Biochemist: The target is the mRNA interferase YafQ.

Its sequence is: MLRAVTTNQFEKDIKLAKKRGKDLNRIFHLMKLLLNEETIPLKHRDHSLSGTYVNRRECHIEPDWLLIYKLGSEEIIFERTGTHSDLFK

The starting minibinder is: QDKDFSPEEQKALVAKFEKIKKEKGFDFEFDLSGKESLSRQLTRFIIQFFLEPGGEDINELFDLFQ

Predicted complex (target, then binder):
């Protein structure tokens, strides 16, 4: 099981998602799968990123609700969550 | 961001979350010195608490301070 780390921006992103009426159980379920190194259902389209987010991975909680994280050897860093517009301006 | 809570509200919120922390055996320390807002600390508490095994409905905890 990886050690979970969140960034300050991720914490702000979570508050915004809750304010927008999102179901936080959905993102936390996905985060637990990642933290425990379990198989990610294909519907979440987990994949690597490049460019600005090089060395990060992206999952979809919903079609336009993304989770961006960085996978380390002993830790996982949850960096951002939000819409494509929020994250890829 | 952090003018949302009076000193009395801060005490009540901390007491509520300290009770949750004690019931679940969760190790977290709140800092009321003013270096970091209570709203931010509570957000981090909720995130860390629900990433531990056996987590509960996270929406319910966020509703406590919204």
């Amino acid at each position: 099981m990886l050690r979970a780390v969140t960034t300050n921006q991720f914490e702000k992103d979570i508050k915004l998602a809750k304010k927008r009426g999102k179901d936080l159980n959905r993102i936390f379920h996905l985060m637990k799968l990642l933290l425990n190194e379990e198989t990610i259902p294909l519907k979440h389209r987990d994949h690597s990123l490049s460019g600005t987010y090089v060395n990060r991975r992206e999952c979809h909680i919903e079609p336009d609700w993304l989770l961006i994280y960085k996978l380390g050897s002993e830790e996982i860093i949850f960096e951002r969550t939000g819409t494509h517009s929020d994250l890829f301006k | 961001q952090d003018k949302d809570f009076s000193p009395e509200e801060q005490k009540a919120l901390v007491a509520k979350f300290e009770k949750i922390k004690k019931e679940k055996g969760f190790d977290f320390e709140f800092d009321l010195s003013g270096k970091e807002s209570l709203s931010r600390q509570l957000t981090r508490f909720i995130i860390q608490f629900f990433l531990e095994p056996g987590g509960e409905d996270i929406n319910e905890l966020f509703d406590l301070f919204q």

All the structures and binding effects we discuss are predictions, not measurements.

What happens with Arg40Lys and Phe62Ala in the binder?

Structural biologist: The pair is predicted to be neutral, so the starting design stays. There, Arg40 in helix 2 hydrogen-bonds to target Asn8 but sits near the like charge of Lys12, while Phe62 in helix 3 rests against target Ile14, Lys18 and Leu24. Lysine keeps the charge and alanine removes the ring, but the mutant cannot be placed reliably, leaving the tolerance unexplained.

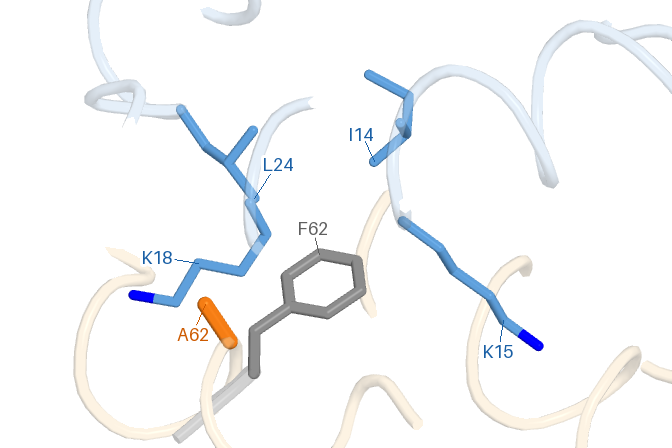
Phe62Ala, with the old side chain in gray, the new one in orange, and target Ile14, Lys15, Lys18 and Leu24 in blue. Each close-up shows one of several predicted models, with close polar atoms joined by dashes; the discussion ignores those that don't recur across predictions.

Biochemist: What about Ile47Leu with Leu51Tyr, both in helix 2?

Structural biologist: This mutant is also predicted to be neutral and is not kept. The binder shifts: position 47 leaves target Glu11 and Ile14 for Met31 and a backbone hydrogen bond to Lys32, still touching Phe28. Position 51 trades the target's hydrophobic Phe28, Met31 and Leu35 for His29 and Lys32. Gains and losses may roughly cancel.

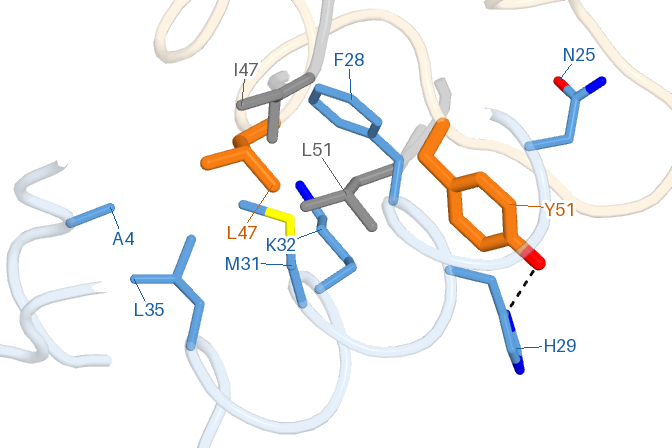
Ile47Leu and Leu51Tyr near target Phe28, His29, Met31 and Lys32, with the old binder overlaid on the new pose.

Biochemist: And Leu51Phe with Phe62Gly?

Structural biologist: That combination is predicted to be deleterious and is dropped. Its binding geometry is uncertain. Glycine removes the side chain that covered target Ile14 and Leu24 and may loosen helix 3, though this mutant alone cannot separate the two substitutions.

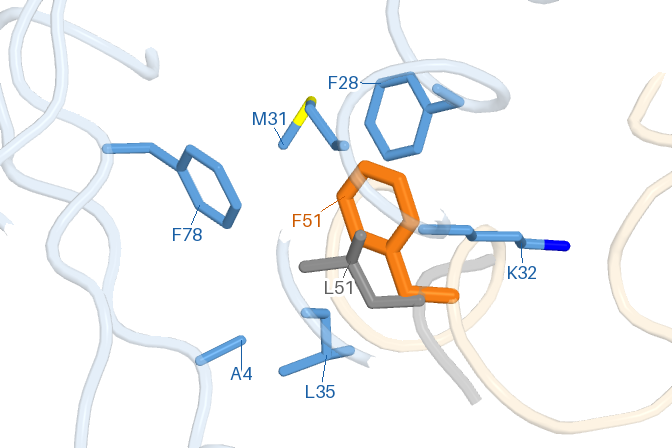
Leu51Phe, overlaid on the earlier design's pose, near target Phe28, Met31 and Leu35.

Biochemist: How do Lys16Leu and Arg40Gln fare?

Structural biologist: They are predicted to be neutral, and neither is retained. Position 16, in helix 1, makes no lasting target contact either way. Gln40 gives up the hydrogen bond to target Asn8 and only grazes that area, but it also removes a positive charge beside target Lys12, which may compensate.

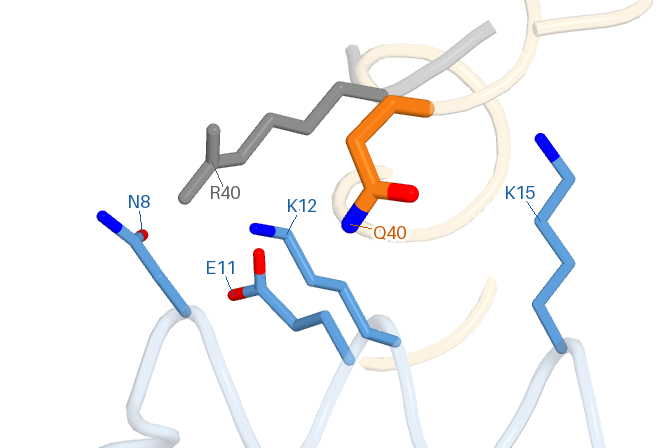
Arg40Gln beside target Asn8, Glu11, Lys12 and Lys15.

Biochemist: What does Gln48Phe do?

Structural biologist: Its effect is predicted to be neutral, so Gln48 stays. This helix 2 glutamine has no stable partner on the target, whereas phenylalanine reaches target Ala4, Val5 and Thr6. Touching more surface does not necessarily improve a design.

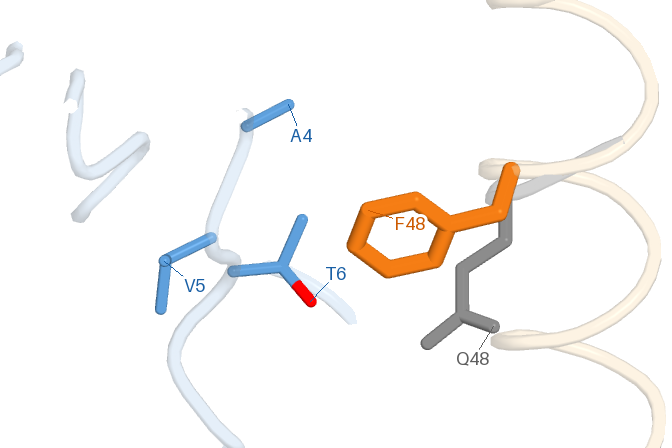
Gln48Phe with target Ala4, Val5 and Thr6.

Biochemist: And Leu51Phe by itself?

Structural biologist: Alone, it is predicted to be neutral and is not adopted. The placement is too uncertain to say whether the ring preserves leucine's contacts with target Phe28, Met31 and Leu35. The result does suggest that the earlier penalty came from Phe62Gly or from the combination.

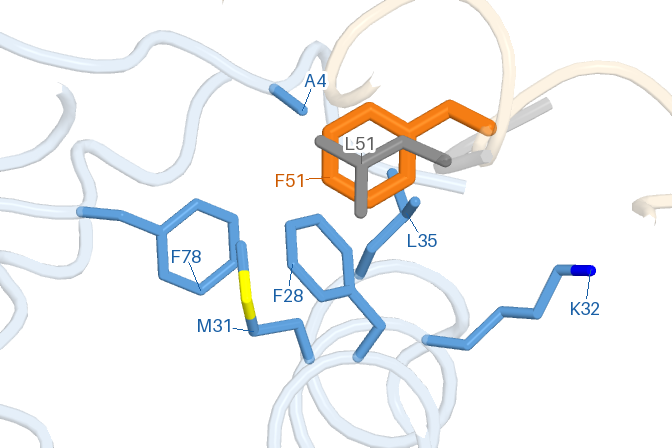
Leu51Phe near target Phe28, Met31, Lys32 and Leu35.

Biochemist: What comes of Arg44Pro?

Structural biologist: It is predicted to be deleterious, and arginine stays. Arg44 lies against target Glu11, while the mutant has no dependable pose. Proline removes a complementary charge and lacks the backbone amide hydrogen needed within helix 2, and either could matter.

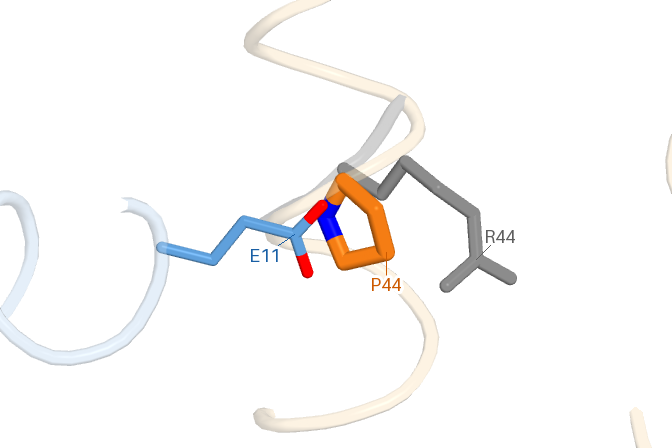
Arg44Pro opposite target Glu11.

Biochemist: How about Arg44Met with Asp57Leu?

Structural biologist: This pair is predicted to be deleterious too, and is discarded. Methionine has no charge to offer target Glu11, and leucine cannot reproduce the hydrogen bond from the binder's loop residue Asp57 to target Asn25. Lost polar pairing is a plausible cause, but the new contacts are unresolved.

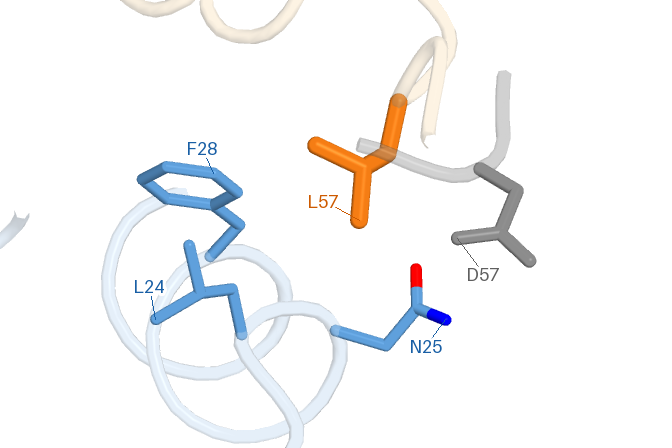
Asp57Leu near target Leu24, Asn25 and Phe28.

Biochemist: What about Arg40Ala together with Asn59Asp?

Structural biologist: The net effect is predicted to be neutral, so neither goes forward. Ala40 loses the bond to target Asn8 and just brushes Glu11. In helix 3, Asn59 hydrogen-bonds to target Asp23 and the Leu24 backbone. Aspartate keeps the backbone bond and gains a salt bridge to target Lys18, but repulsion from Asp23 may offset that.

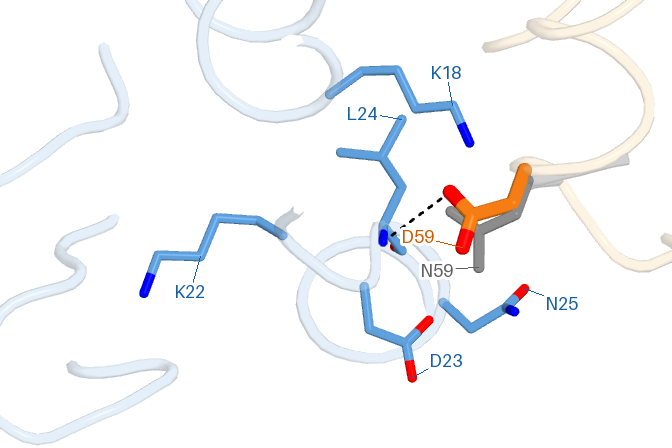
Asn59Asp among target Lys18, Asp23 and Leu24.

Biochemist: And Thr43Val with Ile58Ala?

Structural biologist: They are predicted to be neutral, leaving the start as the best design so far. Val43, in helix 2, keeps threonine's contacts with target Glu11 and Lys15 and adds Ile14. Ala58, in helix 3, loses packing against target Leu24 and Asn25 but retains Phe28 and the backbone hydrogen bond to Asn25. One site may make up for the other.

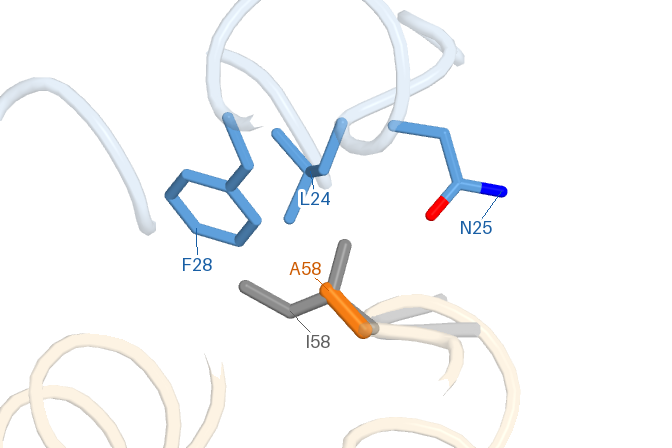
Ile58Ala facing target Leu24, Asn25 and Phe28.

Biochemist: What do Phe50Tyr and Pro53Lys do?

Structural biologist: Together they are predicted to be beneficial, and this mutant becomes the best design so far. Tyr50 still lies against target Phe28 but loses a backbone hydrogen bond to Lys32, and position 53 has no persistent target contact before or after. The contacts do not explain the gain. Replacing proline might help the end of helix 2, but neither substitution is isolated.

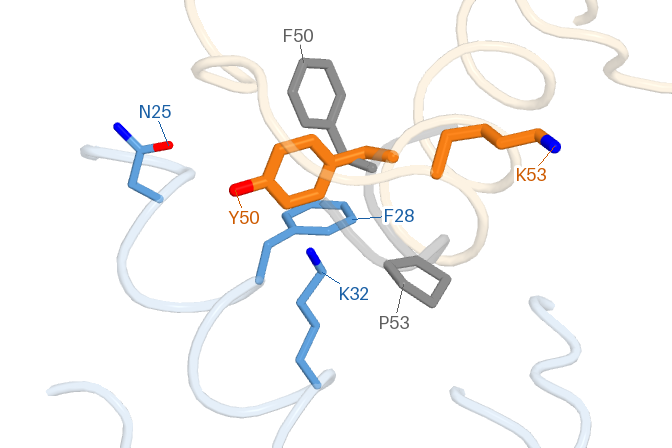
Phe50Tyr and Pro53Lys with target Asn25, Phe28 and Lys32.

Biochemist: On that background, what about Arg40Asn and Ile58Pro?

Structural biologist: They are predicted to be strongly beneficial, and both are carried forward. Asn40 removes the positive charge near target Lys12 and hydrogen-bonds to target Glu11, Lys15 and the Asn8 backbone. Pro58 loses the backbone bond to target Asn25 but still packs against Leu24, Asn25 and Phe28. It sits at the start of helix 3, where proline's rigidity is often welcome. Binder Ile47 also moves from target Glu11 and Ile14 to Thr6 and Phe10. Better polar pairing and a firmer helix start could both contribute.

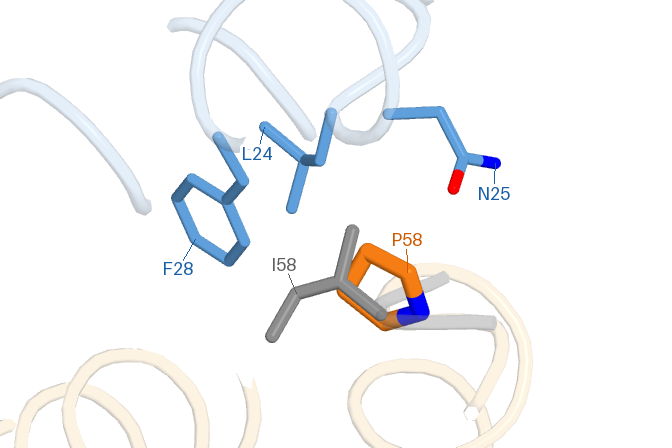
Ile58Pro beside target Leu24, Asn25 and Phe28.

Biochemist: What happens with Asn40Arg and Arg44Met?

Structural biologist: That mutant is predicted to be strongly deleterious and is set aside. Arg40 forfeits asparagine's hydrogen bonds and returns a positive charge to the vicinity of target Lys12. Met44 still touches target Glu11 but cannot form the salt bridge that Arg44 now makes. Both losses suggest that this patch needs matched polar groups.

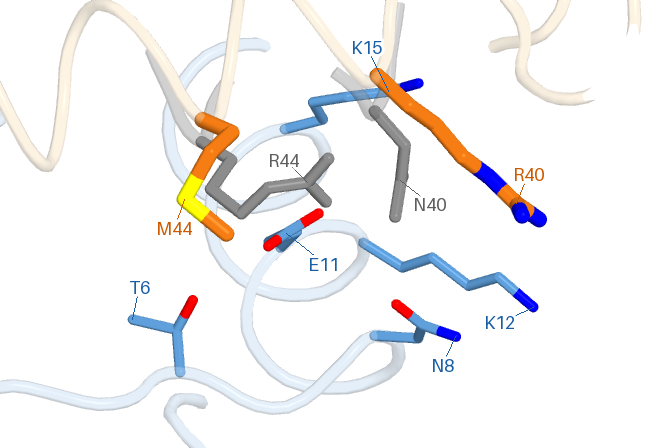
Asn40Arg and Arg44Met with target Asn8, Glu11, Lys12 and Lys15.

Biochemist: And Phe62Met alone?

Structural biologist: It is predicted to be beneficial and joins the best design so far. Methionine gives up target Ile14 but keeps Lys15, Lys18 and Leu24, and binder Gln66 now reaches target Lys15. A flexible hydrophobic chain may fit between the lysines' aliphatic stems better than a rigid ring.

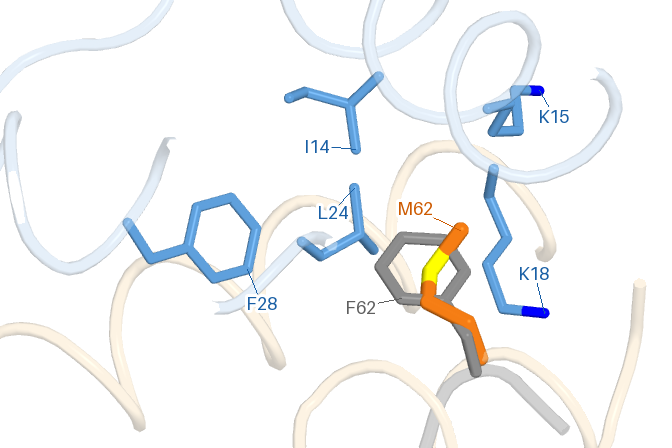
Phe62Met among target Ile14, Lys15, Lys18 and Leu24.

Biochemist: How does the binder respond to Ala15Glu with Met62Phe?

Structural biologist: The change is predicted to be deleterious and is not kept. Binder position 15, in helix 1, has no regular target contact with either residue. Phe62 regains target Ile14, while Gln66 loses target Lys15. This fits a preference for methionine, although an indirect effect of the glutamate remains possible.

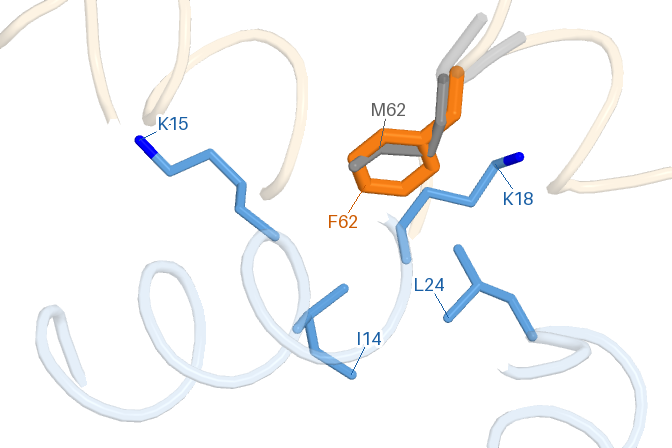
Met62Phe with target Ile14, Lys15, Lys18 and Leu24.

Biochemist: What about Arg44Asn and Asn59Tyr?

Structural biologist: They are predicted to be strongly deleterious, so both are dropped. No reliable arrangement emerges for the complex. Asparagine cannot replace the salt bridge to target Glu11, and tyrosine may be too bulky to bond with target Asp23 and the Leu24 backbone as Asn59 does.

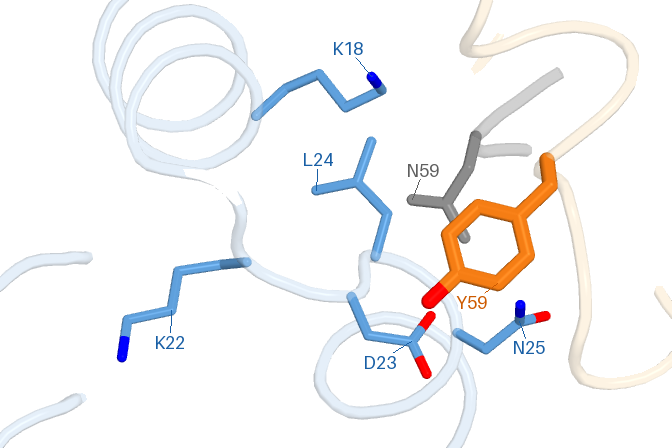
Asn59Tyr, superimposed on the earlier design's pose, near target Lys18, Asp23 and Leu24.

Biochemist: And Asn40Gln with Asp57Thr?

Structural biologist: This mutant is predicted to be strongly deleterious and goes no further. The longer Gln40 bonds to target Glu11 and the Asn8 backbone but misses Lys15, and Thr57 loses the hydrogen bond to target Asn25. Packing along helix 2 changes too. These polar contacts may demand a precise reach, though the cost cannot be assigned to either site.

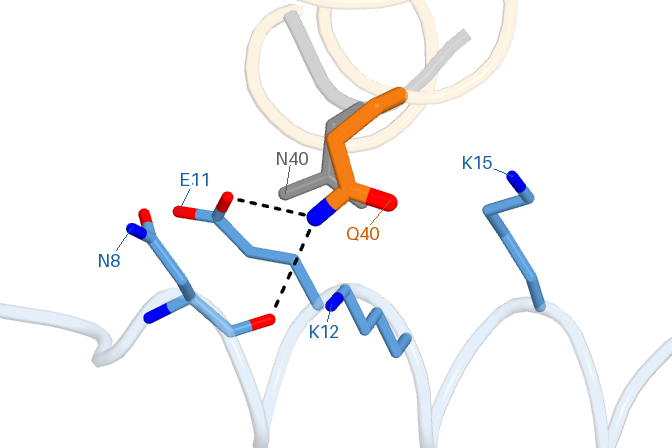
Asn40Gln beside target Asn8, Glu11, Lys12 and Lys15.

Biochemist: What follows from Pro58Phe and Met62Arg?

Structural biologist: The pair is predicted to be strongly deleterious and is rejected. The binder shifts, and both positions lose target Leu24. Arg62 leaves target Lys15 and Lys18 for Asn25, perhaps repelled by their charge. The hydrogen bonds from binder Ser39 to target Lys15 and from Asn40 to target Glu11 also disappear.

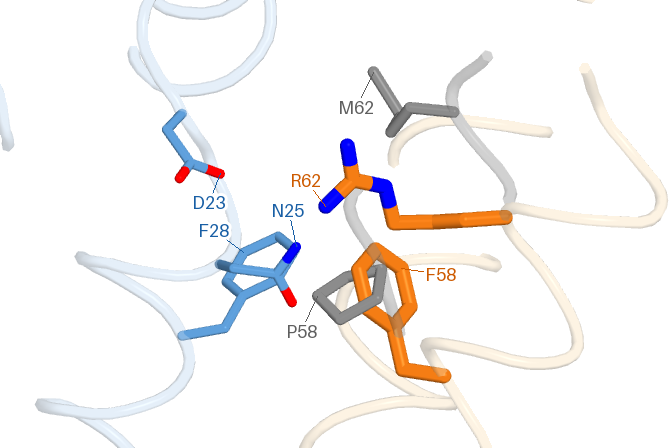
Pro58Phe and Met62Arg near target Asp23, Asn25 and Phe28, with the old binder overlaid on the new pose.

Biochemist: What does Glu18Asp do in the binder?

Structural biologist: It is predicted to be neutral, and glutamate stays. This helix 1 position keeps its charge and engages the target in neither form, which probably explains the indifference.

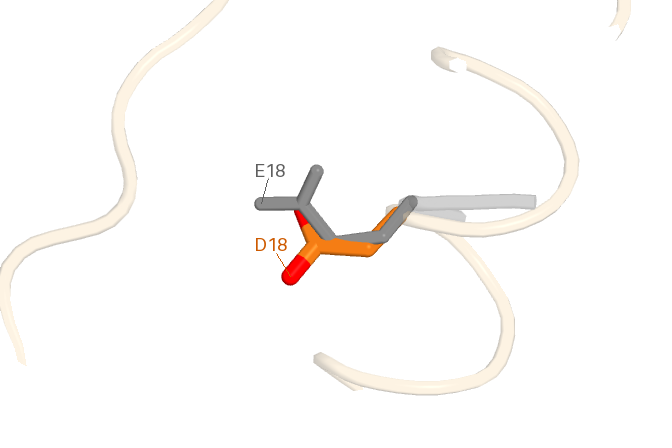
Glu18Asp, with no target residue near enough to be drawn.

Biochemist: Which design is best overall?

Structural biologist: The one carrying Arg40Asn, Phe50Tyr, Pro53Lys, Ile58Pro and Phe62Met. It is predicted to be far better than the start, with a confidently modelled interface.

Its sequence is: QDKDFSPEEQKALVAKFEKIKKEKGFDFEFDLSGKESLSNQLTRFIIQFYLEKGGEDPNELMDLFQ

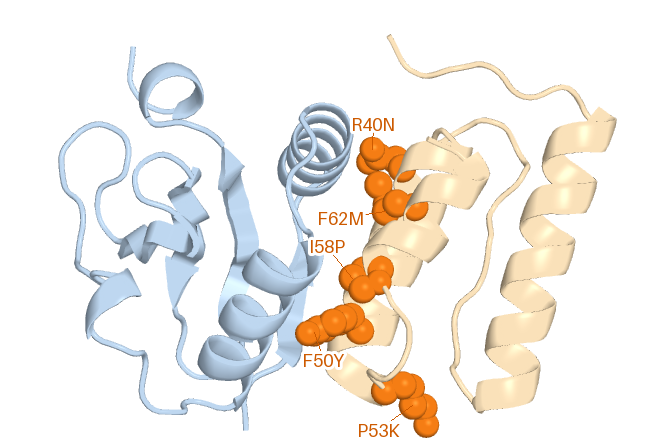
The final complex, with the target in pale blue, the binder in pale orange and side chains that differ from the start as orange spheres.

Biochemist: What does this target want from a binder?

Structural biologist: The predictions favor hydrophobic packing from helices 2 and 3, bordered by well-matched polar groups. Binder Ile47, Tyr50, Leu51 and Pro58 cover the target surface around Phe10, Leu24, Phe28, Met31 and Leu35. At position 62, flexible methionine is preferred to phenylalanine against target Lys15, Lys18 and Leu24.

On one border, they favor small, uncharged hydrogen-bonding residues, Ser39 and Asn40, facing target Lys15 and Glu11, with Thr43 packed alongside and positive Arg44 paired with Glu11. On the other, binder Asp57 bonds to target Asn25, Asn59 to target Asp23 and the Leu24 backbone, and Asp63 to target Lys18.

They disfavor replacing Arg44, lengthening Asn40, losing the Asp57 hydrogen bond, placing aromatic rings at 58 or 59, and putting glycine or arginine at 62. Proline appears to suit the start of helix 3 but not the interior of helix 2. Most of these preferences come from paired substitutions, so they are firmer for the combinations than for any single residue.